# Fitting a helical minibinder to an acetyltransferase

This site on an acetyltransferase from Intestinibaculum porci poses a problem of mixed chemistry. Aromatic and aliphatic side chains lie among acids, lysines and histidines, so a binder must cover greasy patches while accommodating their polar neighbors.

Target sequence: MRIRLYKRDDLDDIMKLYYNAVHNINAQDYSDDELDVMAPQTADRYHWEASLAKNHTIVAEGDEGLLGFGNIGSTGFLDCLYVDVDHLHEGVAEAMLKHLENYAKAKGNHIINVYSPITAQAFFEKHGYALIEEAISEHKGVRILKYLMEKKF

The starting design, an 89-residue minibinder, meets the site with its second and third helices: MREGLSEEERREEERRERLYREVREAVKELRKALEQGEPESEREARRYLVLIRRAYDLVAELDDPELTEEVYALADRLEEKVARYRRRR

The predicted pose of the binder on its target:
């Protein structure tokens, strides 16, 4: 497994990985309607490219393709952390998180925030993130519960 | 005659108008936070981050390039203030 910077050529693989992760992993804690809002079947390629380019975006690369991707913004806001459904429990999320945290610290950030889906709350708690508050967003009349979490260095 | 809209078209128009109101309120909150300046506490820094994230979520549902550009510009400025505060600490 190698962690490297995102490249534009990764975009289609990232979008597929994200869709599959949401609909197969987050399905444990979200209804079909909630999953469809989080990861719609028709993806907006333009907004994906803009979002990934705005942040410090990395991929975890294996022998047969991408194992995961994640990113963090200049404020210390962790936006994405997703693992390929076929490579769960292989330390991929942990390796990416460590990289993103080290990047944020090197940039002078002493605090990282994340809106954790329900599914990932235990993972972030294990890695030193504390629950700050519940966060509810609404898309097309569907309410999505996530947790605003925070790690201080 | 404006009454050619179906029930579904009326519901969609009402949702879009509500969304425009929510985006305008989010823009107002971003501008108010910018006037206040850099956050003076971590609680205030988190409040700024929440305002920014909500504004991004709202404008993503709206196909309005001018409003999207305005939200992004305001959010970028406020993000810079949060980042400066956090680096200082």
């Amino acid at each position: 497994m190698r962690i490297r910077l995102y490249k534009r050529d990764d975009l289609d693989d990232i979008m597929k990985l994200y869709y599959n992760a949401v609909h197969n992993i987050n399905a444990q804690d979200y209804s079909d309607d909630e999953l469809d809002v989080m990861a719609p079947q028709t993806a907006d390629r333009y907004h994906w490219e803009a979002s990934l380019a705005k942040n410090h975006t990395i991929v975890a690369e294996g022998d047969e393709g991408l194992l995961g991707f994640g990113n963090i913004g200049s404020t210390g806001f962790l936006d994405c952390l997703y693992v390929d459904v076929d490579h769960l429990h292989e330390g991929v999320a942990e390796a990416m998180l460590k990289h993103l945290e080290n990047y944020a610290k090197a940039k002078g950030n002493h605090i990282i925030n994340v809106y954790s889906p329900i599914t990932a709350q235990a993972f972030f708690e294990k890695h030193g993130y504390a629950l700050i508050e519940e966060a509810i967003s609404e898309h097309k009349g569907v309410r999505i519960l996530k947790y605003l979490m925070e790690k201080k260095f | 005659m404006r009454e050619g809209l179906s029930e579904e078209e009326r519901r969609e128009e009402e949702r879009r108008e509500r969304l425009y109101r929510e985006v305008r309120e989010a823009v107002k909150e971003l501008r108010k936070a910018l006037e206040q300046g850099e956050p003076e506490s971590e609680r205030e820094a988190r409040r700024y981050l929440v305002l920014i994230r909500r504004a991004y979520d709202l404008v993503a549902e709206l196909d309005d390039p001018e409003l999207t550009e305005e939200v992004y510009a305001l959010a970028d400025r406020l993000e810079e203030k949060v980042a400066r505060y956090r680096r200082r600490r």

All structures and outcomes here are computed, and none has been checked by experiment. Each step makes substitutions in the reference, the best binder so far, which at first is the starting design.

## 1. What does R46K do in helix 2?

Result: R46K is computed to be strongly unfavorable. Binder R46 rests against target I132 and forms a salt bridge with target E150, whereas the lysine variant has no reliable placement. The charge is unchanged, so arginine's reach or its broad guanidinium group probably matters.

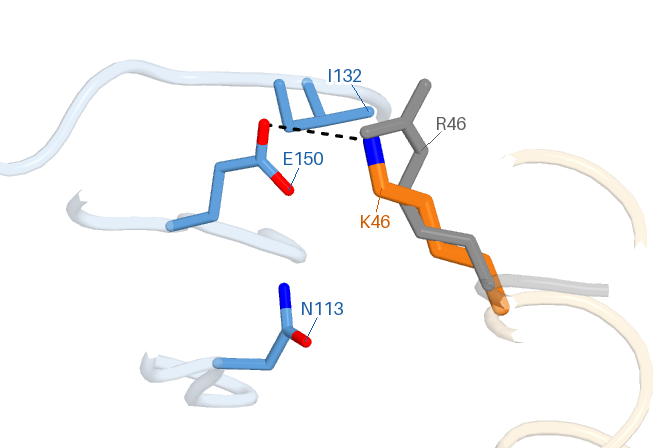
R46K with target N113, I132 and E150; close-ups show the old side chain in gray, the new in orange and target residues in blue. Here and below, any dashes link polar atoms that lie close in one sampled model; only those that persist from model to model count as bonds in the text.

## 2. How does V50I fare in helix 2?

Result: V50I is computed to be favorable and enters the reference. Binder V50 only grazes target Y115 and L148, while isoleucine settles against L148. The extra carbon plausibly closes a small hydrophobic gap.

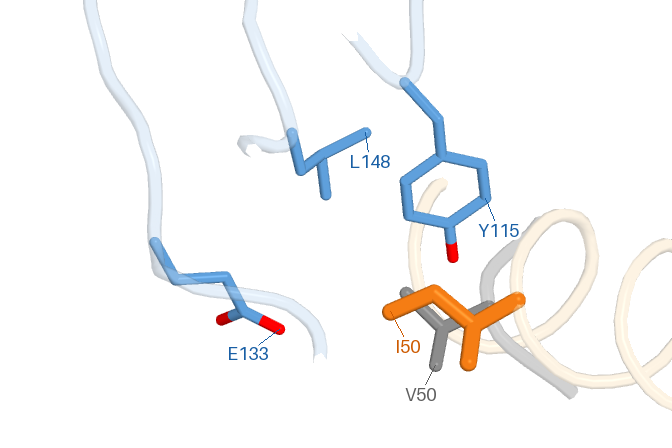
V50I with target Y115, E133 and L148.

## 3. What follows from R46N+R53M+Y72V?

Result: The combination is computed to be very unfavorable, leaving no dependable complex. In helix 2 it removes the arginines that pair with target E150 and D79. In helix 3 it removes the ring lying against target A50 and K54. Any of these losses could contribute.

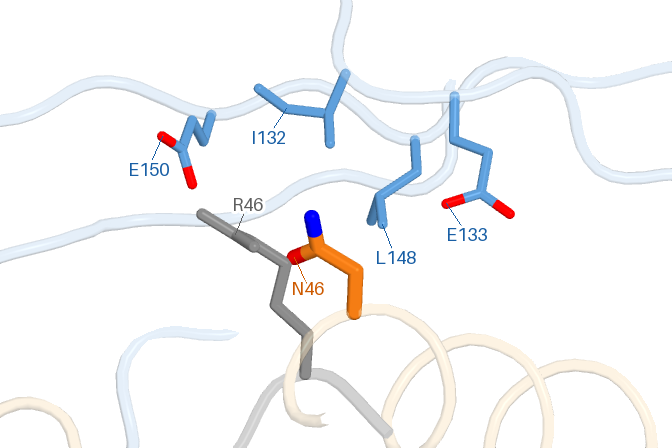
R46N with target I132, E133, L148 and E150.

## 4. What happens with L49W in helix 2?

Result: By a wide margin, L49W is computed to be unfavorable. Binder L49 nestles against target T75 and F77, but with tryptophan the binding arrangement becomes uncertain. The rigid indole may be too large for this space.

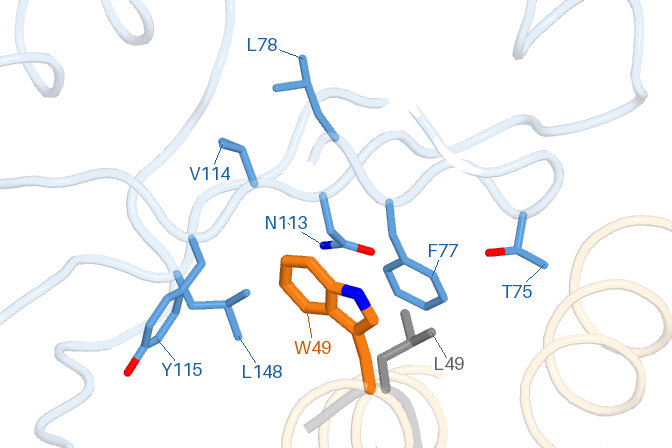
L49W with target T75, F77, N113 and Y115.

## 5. What is the effect of E79L in helix 3?

Result: E79L is computed to be strongly unfavorable, and no convincing pose emerges. Binder E79 forms a salt bridge with target K54 and leans on target T75. Leucine offers nonpolar surface but cannot pair with lysine, a likely reason for the decline.

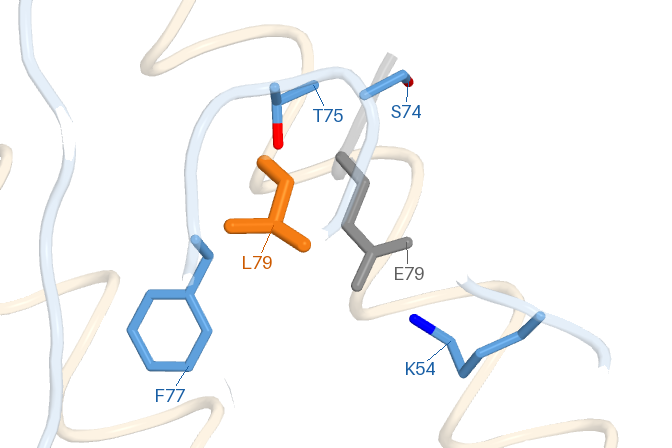
E79L with target K54, S74, T75 and F77.

## 6. What does E42M bring to helix 2?

Result: This step is computed to be highly unfavorable. Binder E42 touches target I111 and sits near the like charge of target E150. Methionine might seem to suit both neighbors, yet the variant cannot be placed with confidence. The contacts do not explain this.

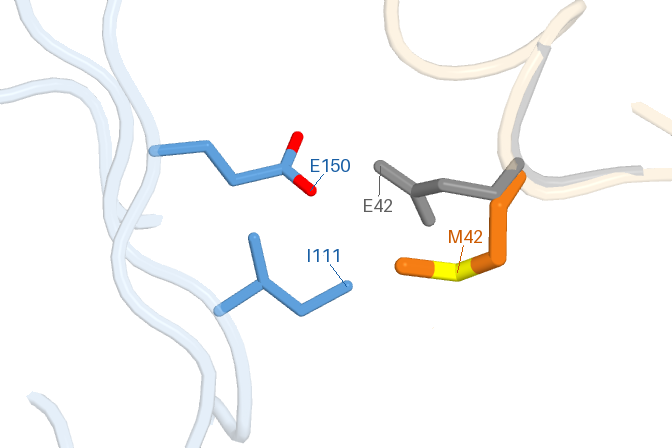
E42M, laid onto the earlier design's pose, with target I111 and E150.

## 7. How does Y56P+V59E+E79Y compare?

Result: The trio is computed to be strongly unfavorable, with no trustworthy pose. Binder Y56 and E79 both engage target K54, by a hydrogen bond and a salt bridge respectively, while binder V59 skims target H47. Losing the lysine's partners may hurt, as may a proline within helix 2, but the effects cannot be separated.

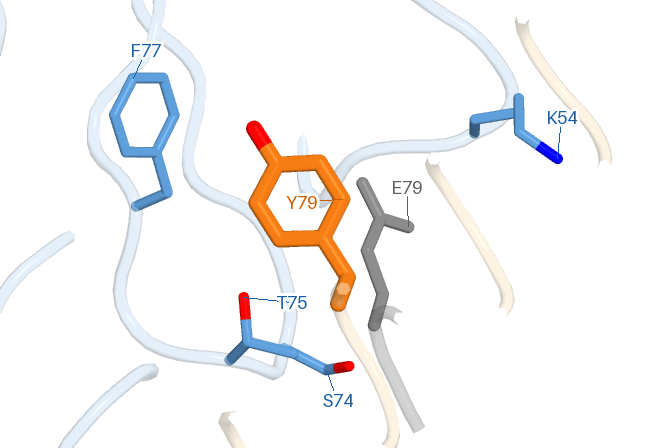
E79Y with target K54, S74, T75 and F77.

## 8. What comes of V59L+T68S+E79D?

Result: Though chemically conservative, the set is computed to be very unfavorable. Binder L59 brushes target H47 much as valine does, but S68 loses threonine's hydrogen bond to that histidine. Binder D79 hydrogen-bonds to target S74 and gives up the K54 salt bridge.

Elsewhere, binder L49 gains target N113 and binder Y72 leaves target A50. The lost polar contacts are plausible causes, though neither is isolated here.

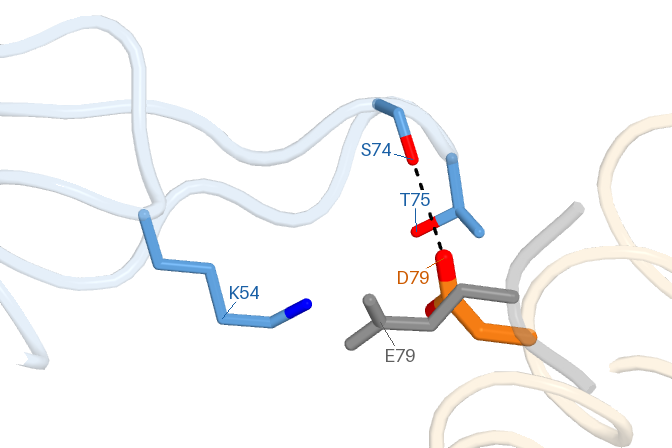
E79D with target K54, S74 and T75.

## 9. What does R86M do in helix 3?

Result: R86M is computed to be sharply unfavorable, and the pose is left in doubt. Binder R86 lies along target I111 and hydrogen-bonds to target N113 and the backbone of target T75. Methionine cannot donate these bonds, which suggests that they help anchor the helix.

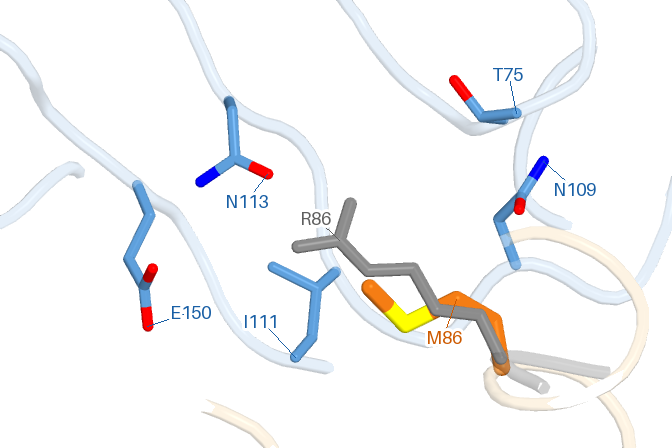
R86M with target T75, I111, N113 and E150.

## 10. How does E42W+R53F+E61F fare in helix 2?

Result: Together these aromatics are computed to be strongly unfavorable, yielding no credible complex. They replace binder E42 beside target I111, the R53 salt bridge to target D79 and the E61 hydrogen bond to target H139. Added bulk or lost polar pairing could be responsible.

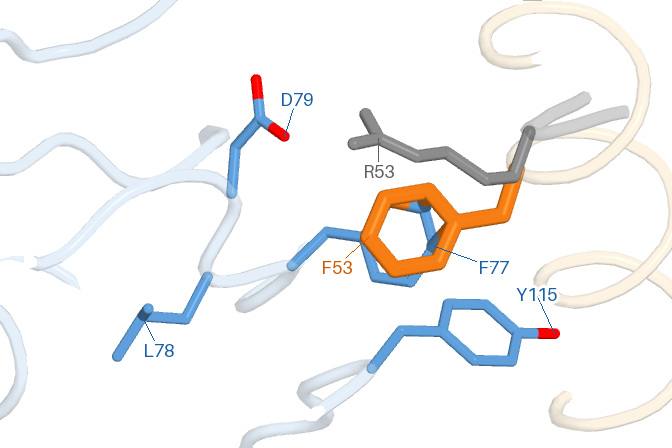
R53F with target F77, L78, D79 and Y115.

## 11. What happens with E61Q in helix 2?

Result: E61Q is computed to be strongly favorable and is carried forward. Glutamine stays against target H139 without glutamate's hydrogen bond. Binder D57 now bonds to that histidine, and binder R53 gains contact with target F77. Removing a negative charge near target E138 may let the helix seat better.

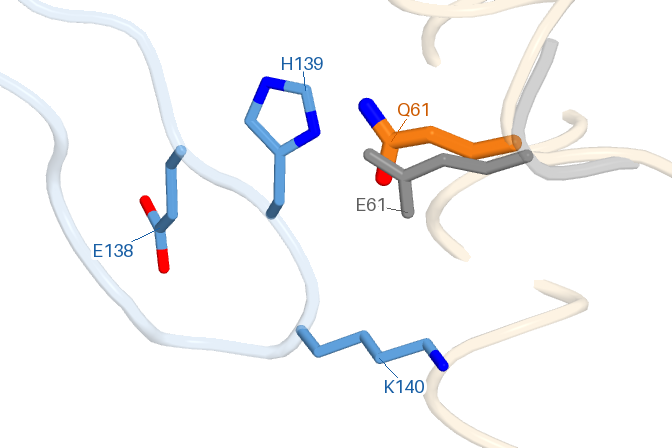
E61Q with target E138, H139 and K140.

## 12. What does E79D do alone?

Result: E79D is computed to be unfavorable. The shorter acid touches and hydrogen-bonds to target T75 but again loses target K54, suggesting that glutamate's length matters.

Other contacts shift too. Binder L49 and V82 leave target T75 as binder A83 meets it, and binder Q61 gains a hydrogen bond to target H139. Binder R46 leaves target L148 and approaches the like-charged target K152.

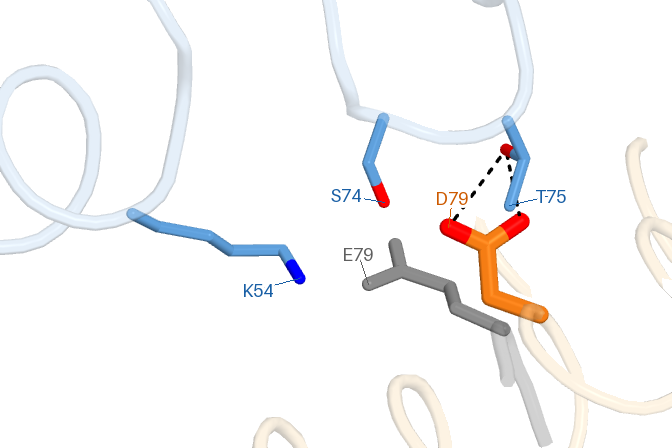
E79D with target K54, S74 and T75.

## 13. How does E42M fare in the current reference?

Result: Again, E42M is computed to be highly unfavorable. This time a pose is available, in which methionine loses target I111 and only brushes target E150, while binder V82 loses target T75. Relieving the apparent charge repulsion brings no net benefit.

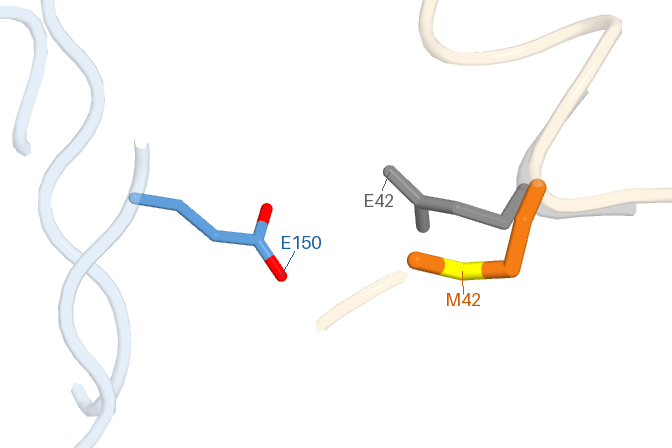
E42M with target E150, the old binder laid onto the new pose.

## 14. What about E42P?

Result: E42P is computed to be roughly neutral, so the reference keeps glutamate. Proline makes no lasting contact with the target, and binder L49 loses target F77. The contact with target I111 therefore seems dispensable, and its loss alone cannot explain methionine's penalty.

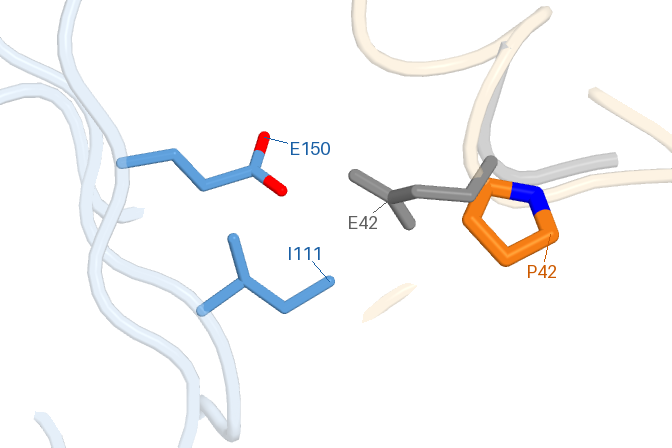
E42P with target I111 and E150.

## 15. What follows from V59E+E79R+A83V?

Result: This combination is computed to be very unfavorable and has no well-defined placement. In the reference, the backbone of binder V59 hydrogen-bonds to target H47, and binder A83 lightly touches target S74 and T75. E79R puts a positive charge where an acid pairs with target K54. Repulsion is plausible, but the other substitutions may contribute.

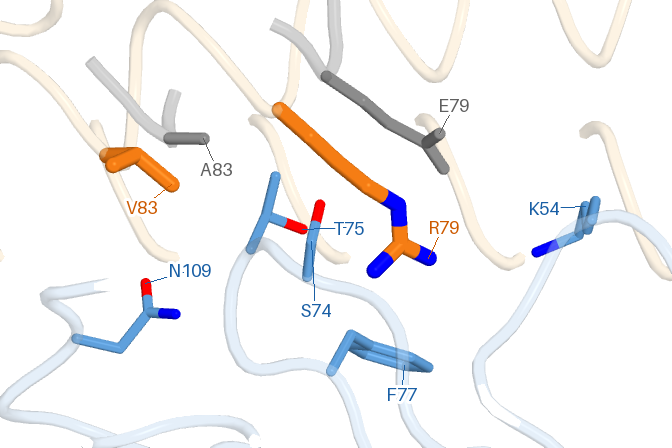
E79R+A83V with target K54, S74, T75 and F77.

## 16. What is the effect of L49I+A60S+P65R?

Result: The set is computed to be favorable and becomes the reference. In helix 2, I49 keeps leucine's contacts with target T75 and F77, and S60, like alanine, sits against target H47. In helix 3, R65 lies against target Y46, which proline hardly reaches. That added contact may help, but no single substitution can be credited.

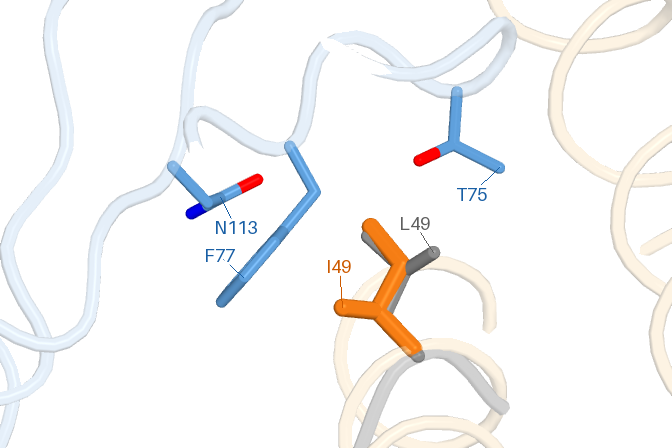
L49I with target T75, F77 and N113.

## What does this target want from a binder?

The best design carries L49I+V50I+A60S+E61Q+P65R. It is computed to be strongly favorable relative to the start, with a confidently predicted interface.

Final sequence: MREGLSEEERREEERRERLYREVREAVKELRKALEQGEPESEREARRYIILIRRAYDLVSQLDDRELTEEVYALADRLEEKVARYRRRR

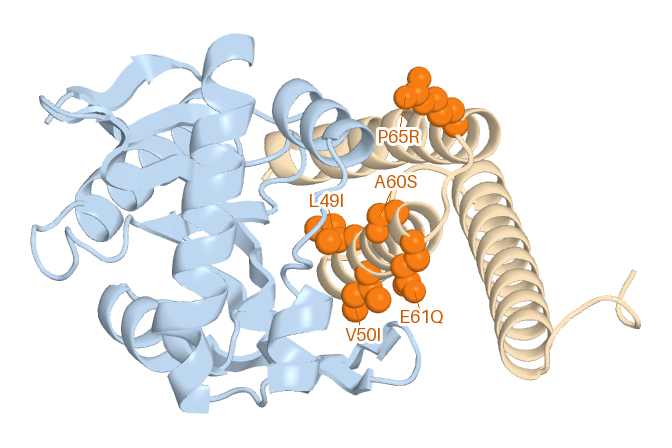
The final complex, with the target pale blue, the binder pale orange and side chains that differ from the start as orange spheres.

The predictions favor long, well-matched polar side chains: binder R46 for target E150, binder E79 for target K54, and binder R86 for target N113 and the T75 backbone. Binder R53 pairs with target D79, binder Y56, Y72 and D76 surround target K54, and binder T68 bonds to target H47, although none of these is tested alone.

Between the polar anchors, the predictions favor moderate aliphatic bulk, with leucine or isoleucine at binder position 49 against target T75 and F77, and isoleucine at 50 against target L148. Beside target H139, they prefer neutral glutamine to glutamate at binder position 61.

They argue against lysine at binder position 46, tryptophan at 49, a shorter or nonpolar side chain at 79, and methionine at 86. Position 42 tolerates glutamate or proline but not methionine, for reasons the contacts leave unclear.